A nanobody against a fibronectin type-III domain of human usherin

The usherin domain is the target: GTVNVFVKTQGSRKAHVRWEAPFRPNGLLTHSVLFTGIFYVDPVGNNYTLLNVTKVMYSGEETNLWVLIDGLVPFTNYTVQVNISNSQGSLITDPITIAMPPG

The starting nanobody (VHH): QVQLQESGGGLVQAGGSLRLSCAASGRTSSILLIGWFRQAPGKEREFVATVVWNGGSPVYADFVKGRFTLSRDNAKNMVYLQMNSLKPEDTAVYYCGAIVPGGIQQDASEIDYWGQGTQVTVSS

Predicted starting complex, target first:
Amino acid sequence: GTVNVFVKTQGSRKAHVRWEAPFRPNGLLTHSVLFTGIFYVDPVGNNYTLLNVTKVMYSGEETNLWVLIDGLVPFTNYTVQVNISNSQGSLITDPITIAMPPG
Amino acid sequence: QVQLQESGGGLVQAGGSLRLSCAASGRTSSILLIGWFRQAPGKEREFVATVVWNGGSPVYADFVKGRFTLSRDNAKNMVYLQMNSLKPEDTAVYYCGAIVPGGIQQDASEIDYWGQGTQVTVSS
């Protein structure tokens, strides 16, 4: 089924991401939270730069259905998706766009 | 656990086109992100294009400027890079890279699996 995702900014650099569990087959589900947007990245370990990329911000097999994401850039937009997977397959949520406040 | 194999590189004249292929095998249901990177001699490996395995639009590096298109065929576990309007500065080894689920990652994204690379040479 469809998985609902809720995202709320917490200050200019953090976002609280919560999702609902749509179905629980036997075995553990892996939850990964992906943000697409501008990040400070170190592409080769030399210098940090701003790139528009998709970054995996959280990945876990716990039953928690929320995470506090840090490291976001103020005054930028991000698209947020949650991937839920097991050995049988995976699903990804529809993207939600959020706007980070100024710093 | 995930294996990536690139193909489609070669020698092409400036202004020409090439299509790179990346065949993914093994535990492909675990792939979150997949894409293309390149490394010219004496330079750092740099991001070219990535896409979420199960859906979404590709993200491209600024230097691509609409010349390259990333596509995928999930039924065949294939990812492609169509490269048009090639320039001598596009000369590099092109790598397919993939990220799979893990524990909490630090602020920088890290590629979990790399292919062996395919050489693209663009002559003037």
């Amino acid at each position: 089924g469809t998985v609902n995702v809720f995202v709320k900014t917490q200050g200019s650099r953090k976002a609280h991401v919560r999702w609902e569990a749509p179905f629980r087959p036997n075995g553990l589900l892996t939850h990964s939270v992906l943000f697409t947007g501008i990040f400070y990245v170190d592409p080769v370990g030399n210098n940090y730069t701003l790139l528009n990329v998709t970054k995996v911000m959280y990945s876990g097999e716990e039953t928690n259905l929320w995470v506090l994401i840090d490291g976001l850039v103020p005054f930028t937009n991000y698209t947020v998706q949650v991937n839920i997977s097991n050995s049988q397959g995976s699903l990804i949520t529809d993207p939600i766009t959020i706007a980070m406040p100024p710093g | 656990q995930v294996q990536l194999q690139e193909s489609g590189g070669g020698l092409v004249q400036a202004g020409g086109s090439l299509r790179l292929s990346c065949a993914a095998s093994g535990r492909t249901s675990s792939i979150l992100l997949i894409g293309w990177f390149r490394q010219a001699p004496g330079k750092e490996r740099e991001f070219v294009a990535t896409v979420v395995w199960n859906g979404g639009s590709p993200v491209y590096a600024d230097f691509v400027k609409g010349r390259f298109t990333l596509s995928r065929d999930n039924a065949k576990n294939m990812v492609y890079l169509q490269m048009n309007s090639l320039k001598p500065e596009d000369t590099a080894v092109y790598y397919c890279g993939a990220i799979v689920p893990g524990g909490i990652q630090q602020d920088a994204s890290e590629i979990d699996y790399w292919g062996q690379g395919t050489q693209v040479t663009v002559s003037s």

The site is mostly a face of β-strands, with small polar side chains among hydrophobic ones. Both chains are numbered sequentially, without an antibody scheme. Initially, CDR1 Leu32 rests on target Ser32, Val56 and Asn83, and Leu33 on target Leu34 and Thr54. CDR2 Val52 and Asn54 lie against target Ile92, with Asn54 also hydrogen-bonding to target Ser90. Binder Glu44, Phe47, Val59 and Pro101 meet target Val44, Val53, Asn52 and Thr30, respectively.

All structures and outcomes here are computed, and none has been measured. Each variant is built on and compared with the template, the best design so far.

1. With p.Ser29Phe/p.Leu33Ile, the modelled interface improves greatly. Binder Ser29 only grazed the target, whereas Phe29 lies against target Asn86, Ser87 and Gly89, where the glycine plausibly lets a flat ring approach the backbone. Ile33 gives up target Leu34, keeps Thr54 and adds Lys55 and Val56. Hydrogen bonds also appear from binder Asn54 to target Asn83 and from the binder's Gly55 backbone to target Gln81. Both mutations enter the template.

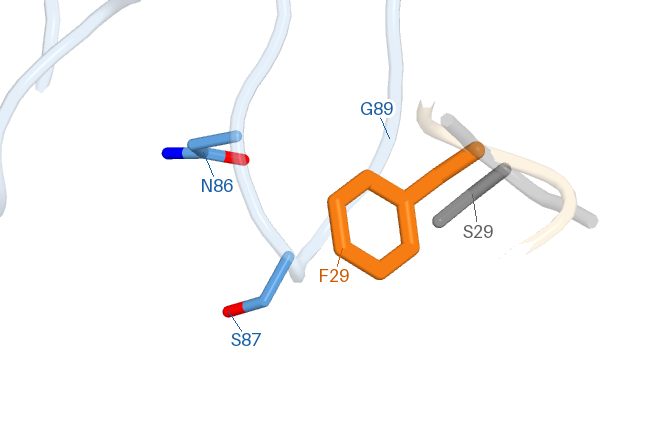
Binder p.Ser29Phe beside target Asn86, Ser87 and Gly89, with the old side chain gray, the new one orange and target residues blue. Only one of the repeated predictions is pictured each time, with dashes for its possible hydrogen bonds; the text follows the consensus of the predictions, so the two can differ.

2. p.Leu32Tyr/p.Ala108Tyr is expected to reduce affinity sharply, and no reliable binding mode emerges. Tyrosine may be too bulky for Leu32's seat on target Ser32, Val56 and Asn83, although the CDR3 mutation, at a position without stable contact, could also matter.

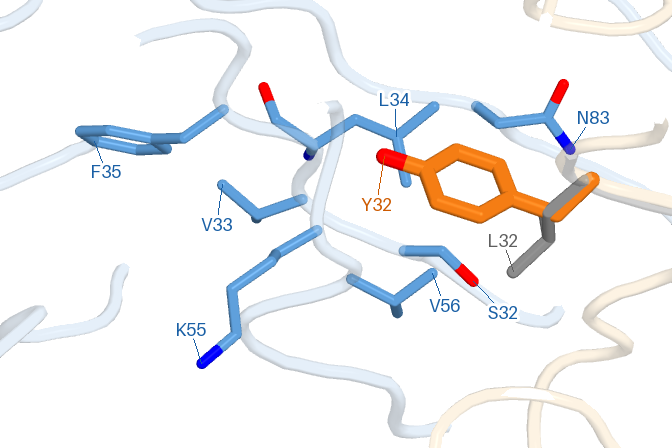
p.Leu32Tyr, overlaid on the template's pose, near target Ser32, Val56 and Asn83.

3. The modelled interface deteriorates badly with p.Leu32Thr/p.Asn54Thr/p.Gly55Phe, leaving the nanobody's placement uncertain. Threonine offers less hydrophobic surface than Leu32 and may not reach target Asn83 and Ser90 as the Asn54 amide does. Phenylalanine also adds bulk where the binder's backbone bonded to target Gln81.

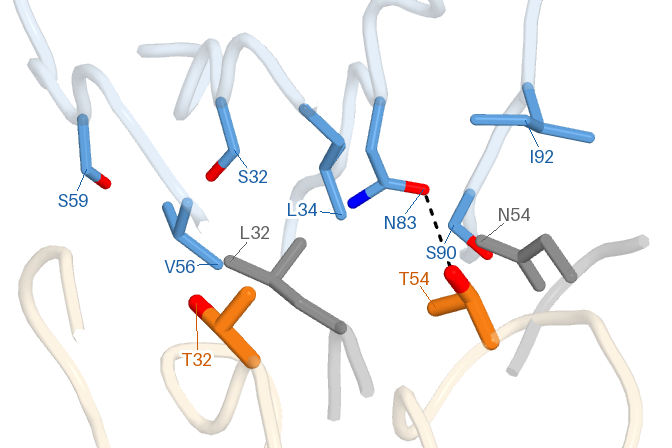
p.Leu32Thr and p.Asn54Thr, with target Ser32, Val56, Asn83, Ser90 and Ile92.

4. For p.Ile33Val/p.Gly55Thr, predicted affinity falls steeply and the complex has no dependable geometry. Valine shortens the side chain covering target Thr54, Lys55 and Val56, while β-branched threonine may restrict a CDR2 backbone conformation that glycine allows.

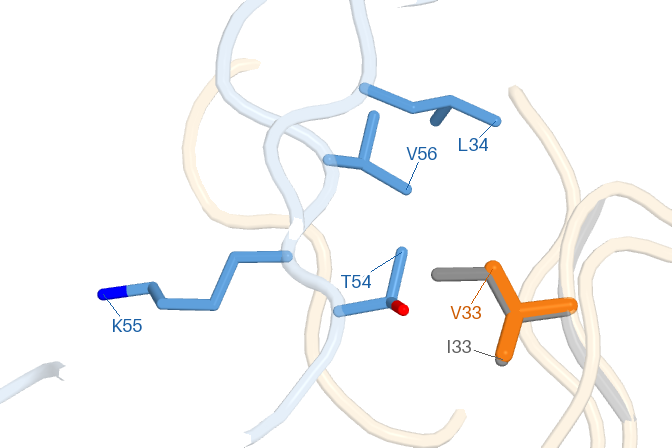
p.Ile33Val, superposed on the template's pose, by target Thr54, Lys55 and Val56.

5. p.Leu32Met/p.Gly103Ser makes the modelled interface much worse, with no convincing docking. Methionine stays hydrophobic, so leucine's branched shape may be what suits target Ser32, Val56 and Asn83. However, binder Gly103, which brushed target Ser59, could matter for CDR3 flexibility.

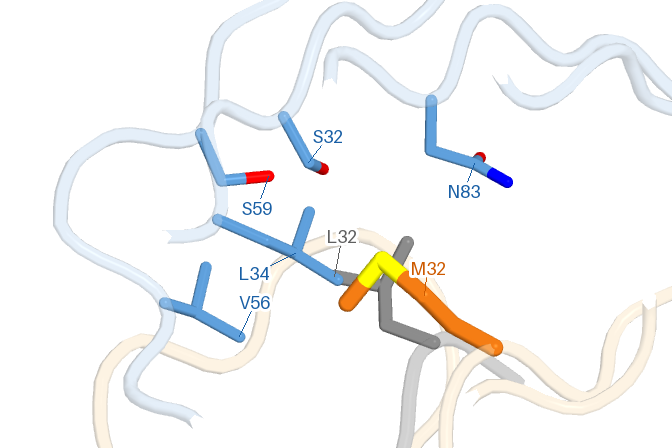
p.Leu32Met among target Ser32, Leu34, Val56 and Asn83.

6. A large loss of affinity is predicted for p.Phe29Val/p.Gly55Arg, which cannot be placed with confidence. Valine probably covers less of target Asn86, Ser87 and Gly89 than the ring did, and arginine puts a long, charged side chain on the backbone that bonded to target Gln81.

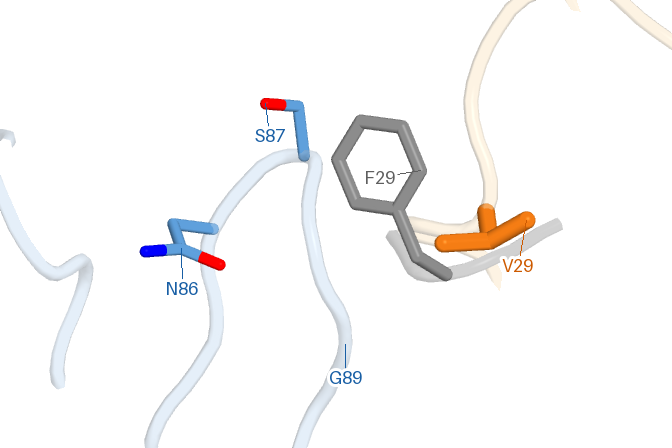
p.Phe29Val, set onto the template's pose, beside target Asn86, Ser87 and Gly89.

7. p.Val52Ile/p.Pro101Ser/p.Asp112Ser is expected to enhance affinity. In the template, Val52 sits on target Leu34, and the longer Ile52 also reaches target Thr54. Ser101 trades proline's contact with target Thr30 for a hydrogen bond to target Ser85, while binder position 112 has no lasting contact before or after. Together the gains seem to outweigh losing the bond from binder Gly55 to target Gln81. This becomes the template.

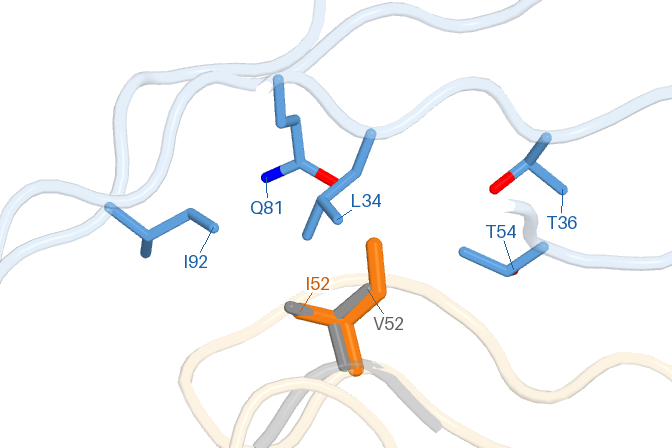
p.Val52Ile, with target Leu34, Thr54 and Ile92.

8. With p.Phe29Lys/p.Asn54Ile/p.Gly102Thr, the modelled interface deteriorates severely. The nanobody adopts a different pose in which none of the new residues holds a contact. Both the Phe29 packing and Asn54's hydrogen bonds to target Asn83 and Ser90 are gone, and an isoleucine side chain cannot supply such bonds.

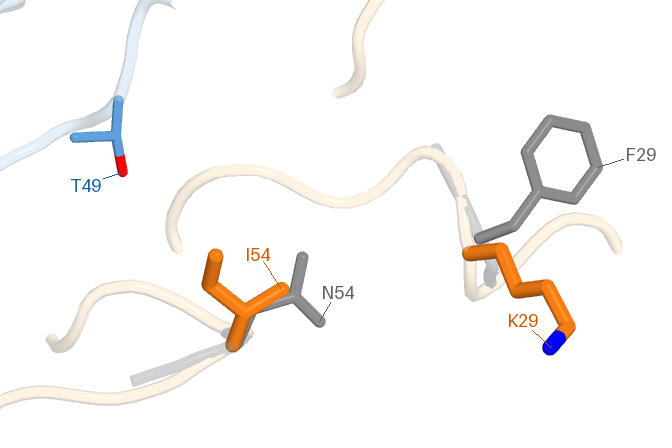
p.Phe29Lys and p.Asn54Ile, with the template overlaid on the new pose and target Thr49 drawn.

9. p.Ile33Leu/p.Gly55Leu is predicted to reduce affinity substantially. Leu33 keeps target Thr54, by now Ile33's only partner, and Leu55 settles on target Ile92. But the pose shifts: binder Phe47 and Val59 leave target Val53, while binder Ile104 meets target Val53 and Lys55, and binder Gly103 forms a backbone hydrogen bond with target Val56. The new contacts apparently do not compensate.

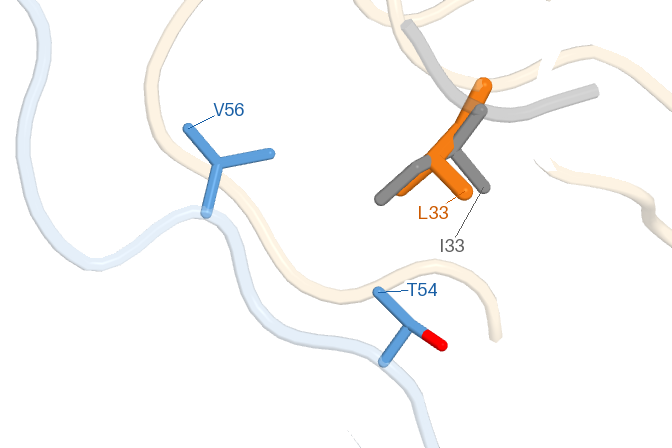
p.Ile33Leu next to target Thr54 and Val56.

10. The modelled interface is far poorer with p.Ile52Leu/p.Asn54Ser/p.Ser109Glu. Leu52 only skims target Leu34 and Thr54. Ser54 retains target Ile92 but loses the bonds to Asn83 and Ser90, presumably being too short, and Glu109 finds no partner. CDR3 gains contacts along target Thr54 to Val56, while binder Phe47 loses target Val53.

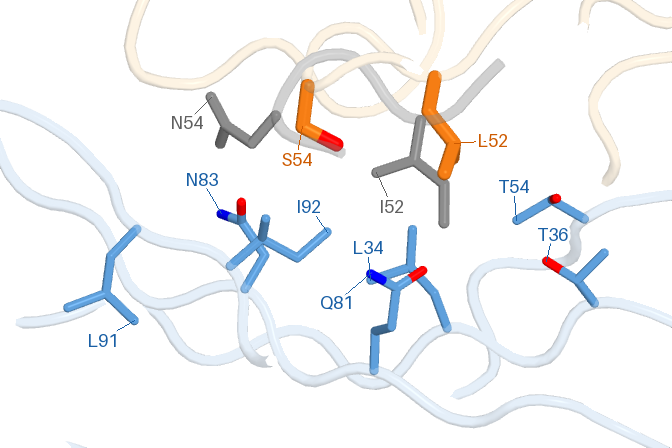
p.Ile52Leu and p.Asn54Ser, with target Leu34, Thr54, Asn83 and Ile92.

11. p.Leu32Ala/p.Gly102Tyr brings a major drop in expected affinity and no trustworthy pose. Alanine removes most of the side chain that met target Ser32, Val56 and Asn83. Tyrosine may also crowd CDR3 where glycine lightly touched target Thr30 and Ser59.

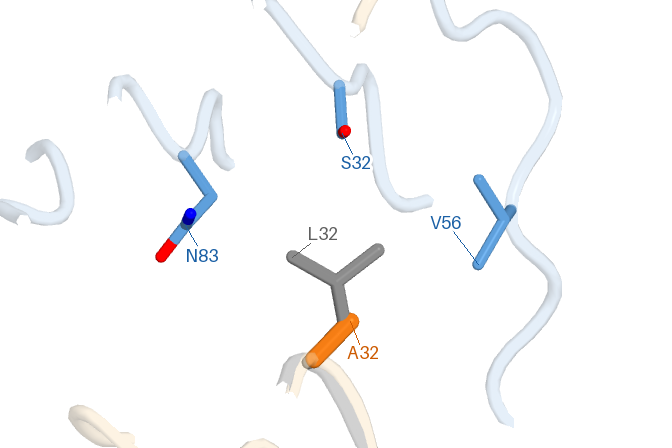
p.Leu32Ala, overlaid on the template's pose, facing target Ser32, Val56 and Asn83.

12. With p.Phe29Tyr/p.Ile33Ser/p.Gly56Arg, the modelled interface deteriorates markedly. Tyr29 preserves the ring's contacts, so the trouble may lie elsewhere: Ser33 lets go of target Thr54, and Arg56 loses glycine's slight contact with target Gln81. The pose shifts, engaging CDR3 as in variant 9, while binder Phe47 and Val59 leave target Val53 and binder Asn54 loses its bond to target Asn83.

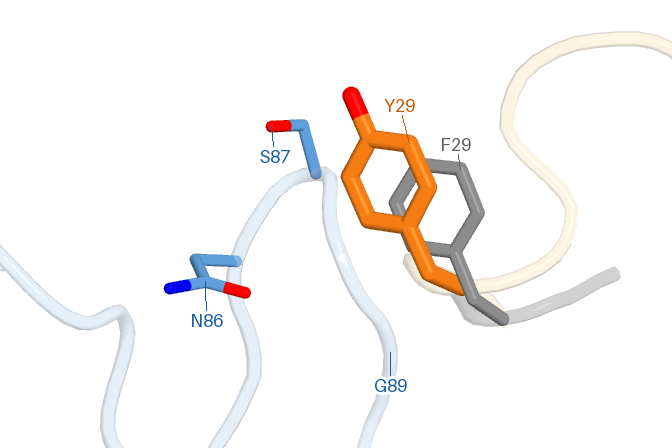
p.Phe29Tyr against target Asn86, Ser87 and Gly89.

13. p.Phe29Glu/p.Gly56Arg/p.Gly102Ala is expected to reduce affinity greatly. Glu29 keeps target Ser87 and Gly89 but not Asn86, and a carboxylate probably gains little on this uncharged patch. Arg56 and Ala102 make no stable contact. Binder Ile33 and Ile52 pick up target Leu34 and Ile92, respectively, but binder Asn54 no longer bonds to target Asn83.

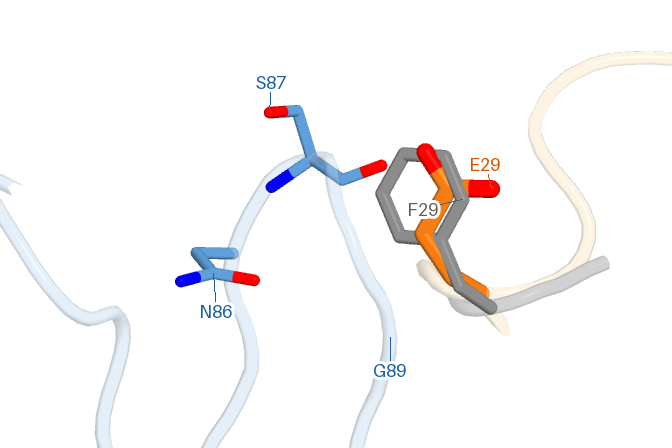
p.Phe29Glu beside target Asn86, Ser87 and Gly89.

14. Predicted affinity is much lower for p.Phe29Leu/p.Ile33Ser/p.Val59Ser, whose orientation is unresolved. Leucine lacks the flat face of Phe29, and the serines strip out hydrophobic groups that covered target Thr54 (from Ile33) and target Asn52 and Val53 (from Val59).

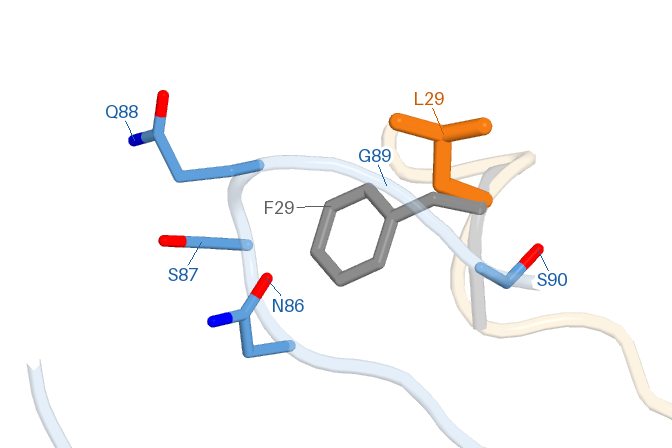
p.Phe29Leu, superposed on the template's pose, by target Asn86 to Ser90.

15. p.Phe29Glu/p.Ile33Ala/p.Asn54Lys degrades the modelled interface heavily, and no credible pose remains. CDR1 loses its ring and most of the side chain on target Thr54. Lysine, unlike asparagine, can only donate side-chain hydrogen bonds, and may fit poorly among target Asn83, Ser90 and Ile92.

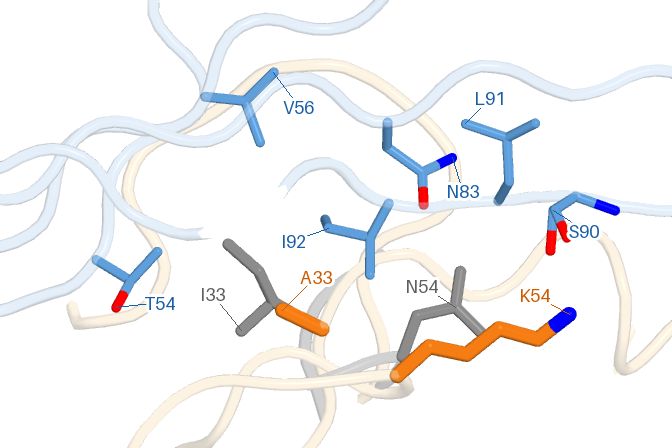
p.Asn54Lys and p.Ile33Ala, set onto the template's pose, with target Thr54, Asn83, Ser90 and Ile92.

16. The modelled interface improves with p.Pro58Ala/p.Ile104Asp. Neither position holds a steady target contact before or after, so the contacts do not explain the gain. An indirect effect on loop conformation is possible. Both mutations are carried into the template.

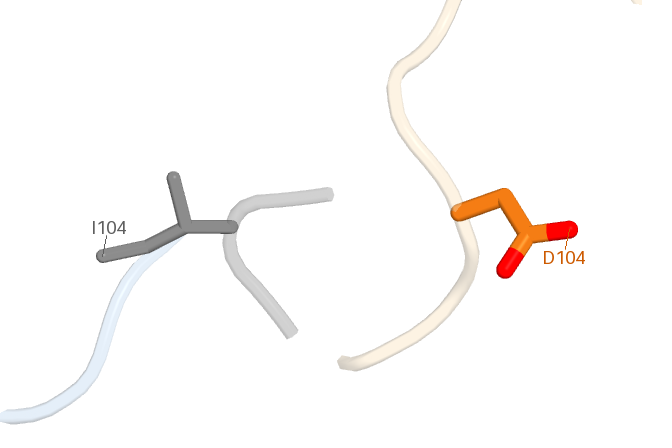
p.Ile104Asp, with the template overlaid on the new pose and no target residue near enough to draw.

17. p.Phe29Thr/p.Ile52Leu is expected to reduce affinity considerably. Thr29 hydrogen-bonds to the backbone of target Asn86 and keeps Gly89, but loses the packing on Asn86 and Ser87. Leu52 retains target Leu34 and Thr54 and adds Ile92. Losing the ring is thus the likelier cause, though leucine's shape may contribute.

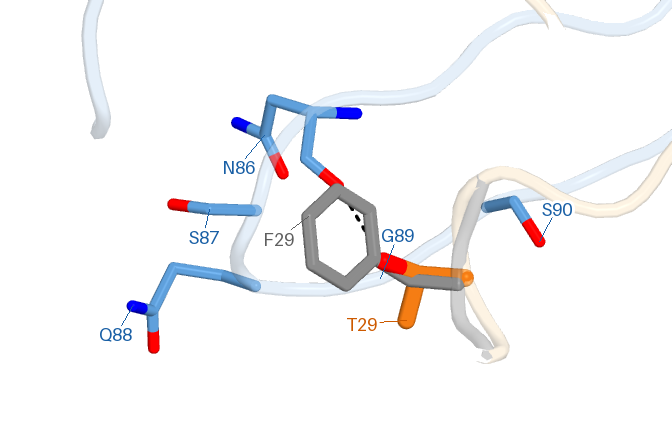
p.Phe29Thr alongside target Asn86 to Ser90.

18. With p.Phe29Met/p.Ala108Gly, the modelled interface deteriorates strongly. Flexible Met29 only grazes the region the ring covered. Binder Ala108 rests on target Lys55 in the current template, and Gly108 exchanges this for a backbone hydrogen bond with target Val56. The pose shifts, separating binder Glu44 from target Val44 and breaking binder Ser101's bond to target Ser85.

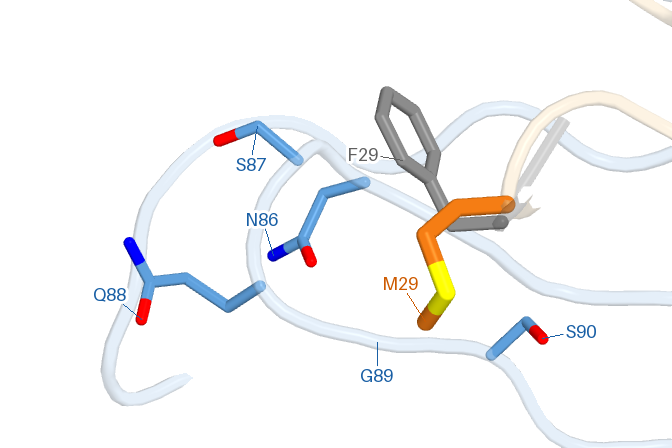
p.Phe29Met near target Asn86 to Ser90.

Variant 16 is the best overall, combining its own mutations with those of variants 1 and 7. Its modelled interface is confident and far better than the starting one.

Final sequence: QVQLQESGGGLVQAGGSLRLSCAASGRTFSILIIGWFRQAPGKEREFVATVIWNGGSAVYADFVKGRFTLSRDNAKNMVYLQMNSLKPEDTAVYYCGAIVSGGDQQDASEISYWGQGTQVTVSS

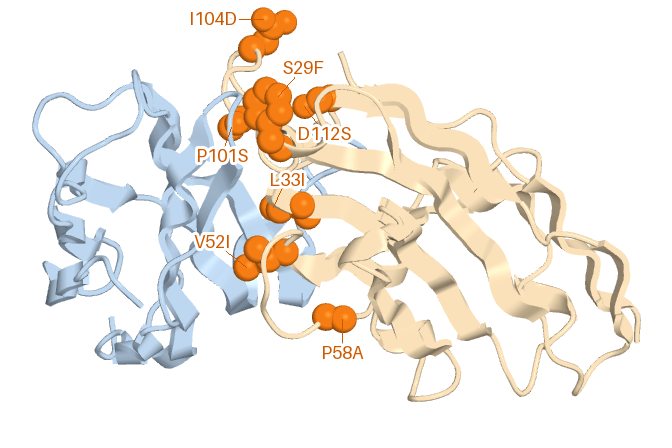
The final complex, with the target pale blue, the binder pale orange and side chains that differ from the start as orange spheres.

Every variant changes several residues, so individual preferences remain inferences. In CDR1, the predictions favor an aromatic ring at 29, best supported as phenylalanine, over target Asn86, Ser87 and Gly89. They also favor branched hydrophobic side chains: Leu32 on target Ser32, Val56 and Asn83, and Ile33 on target Thr54. In CDR2 they favor Ile52 across target Leu34 and Thr54, and the Asn54 amide, which bonds to target Asn83 and Ser90 while resting on Ile92.

Around this core, the favored arrangement has binder Phe47 and Val59 on target Val53, binder Glu44 on target Val44, a small hydroxyl at binder 101 for target Ser85, and binder Ala108 on target Lys55. The predictions argue against replacing Leu32 or Asn54, shrinking Ile33, putting non-aromatic residues at 29, or adding side chains at binder glycines 55, 56, 102 and 103. Extra CDR3 contacts appear to be a poor trade when they displace these anchors.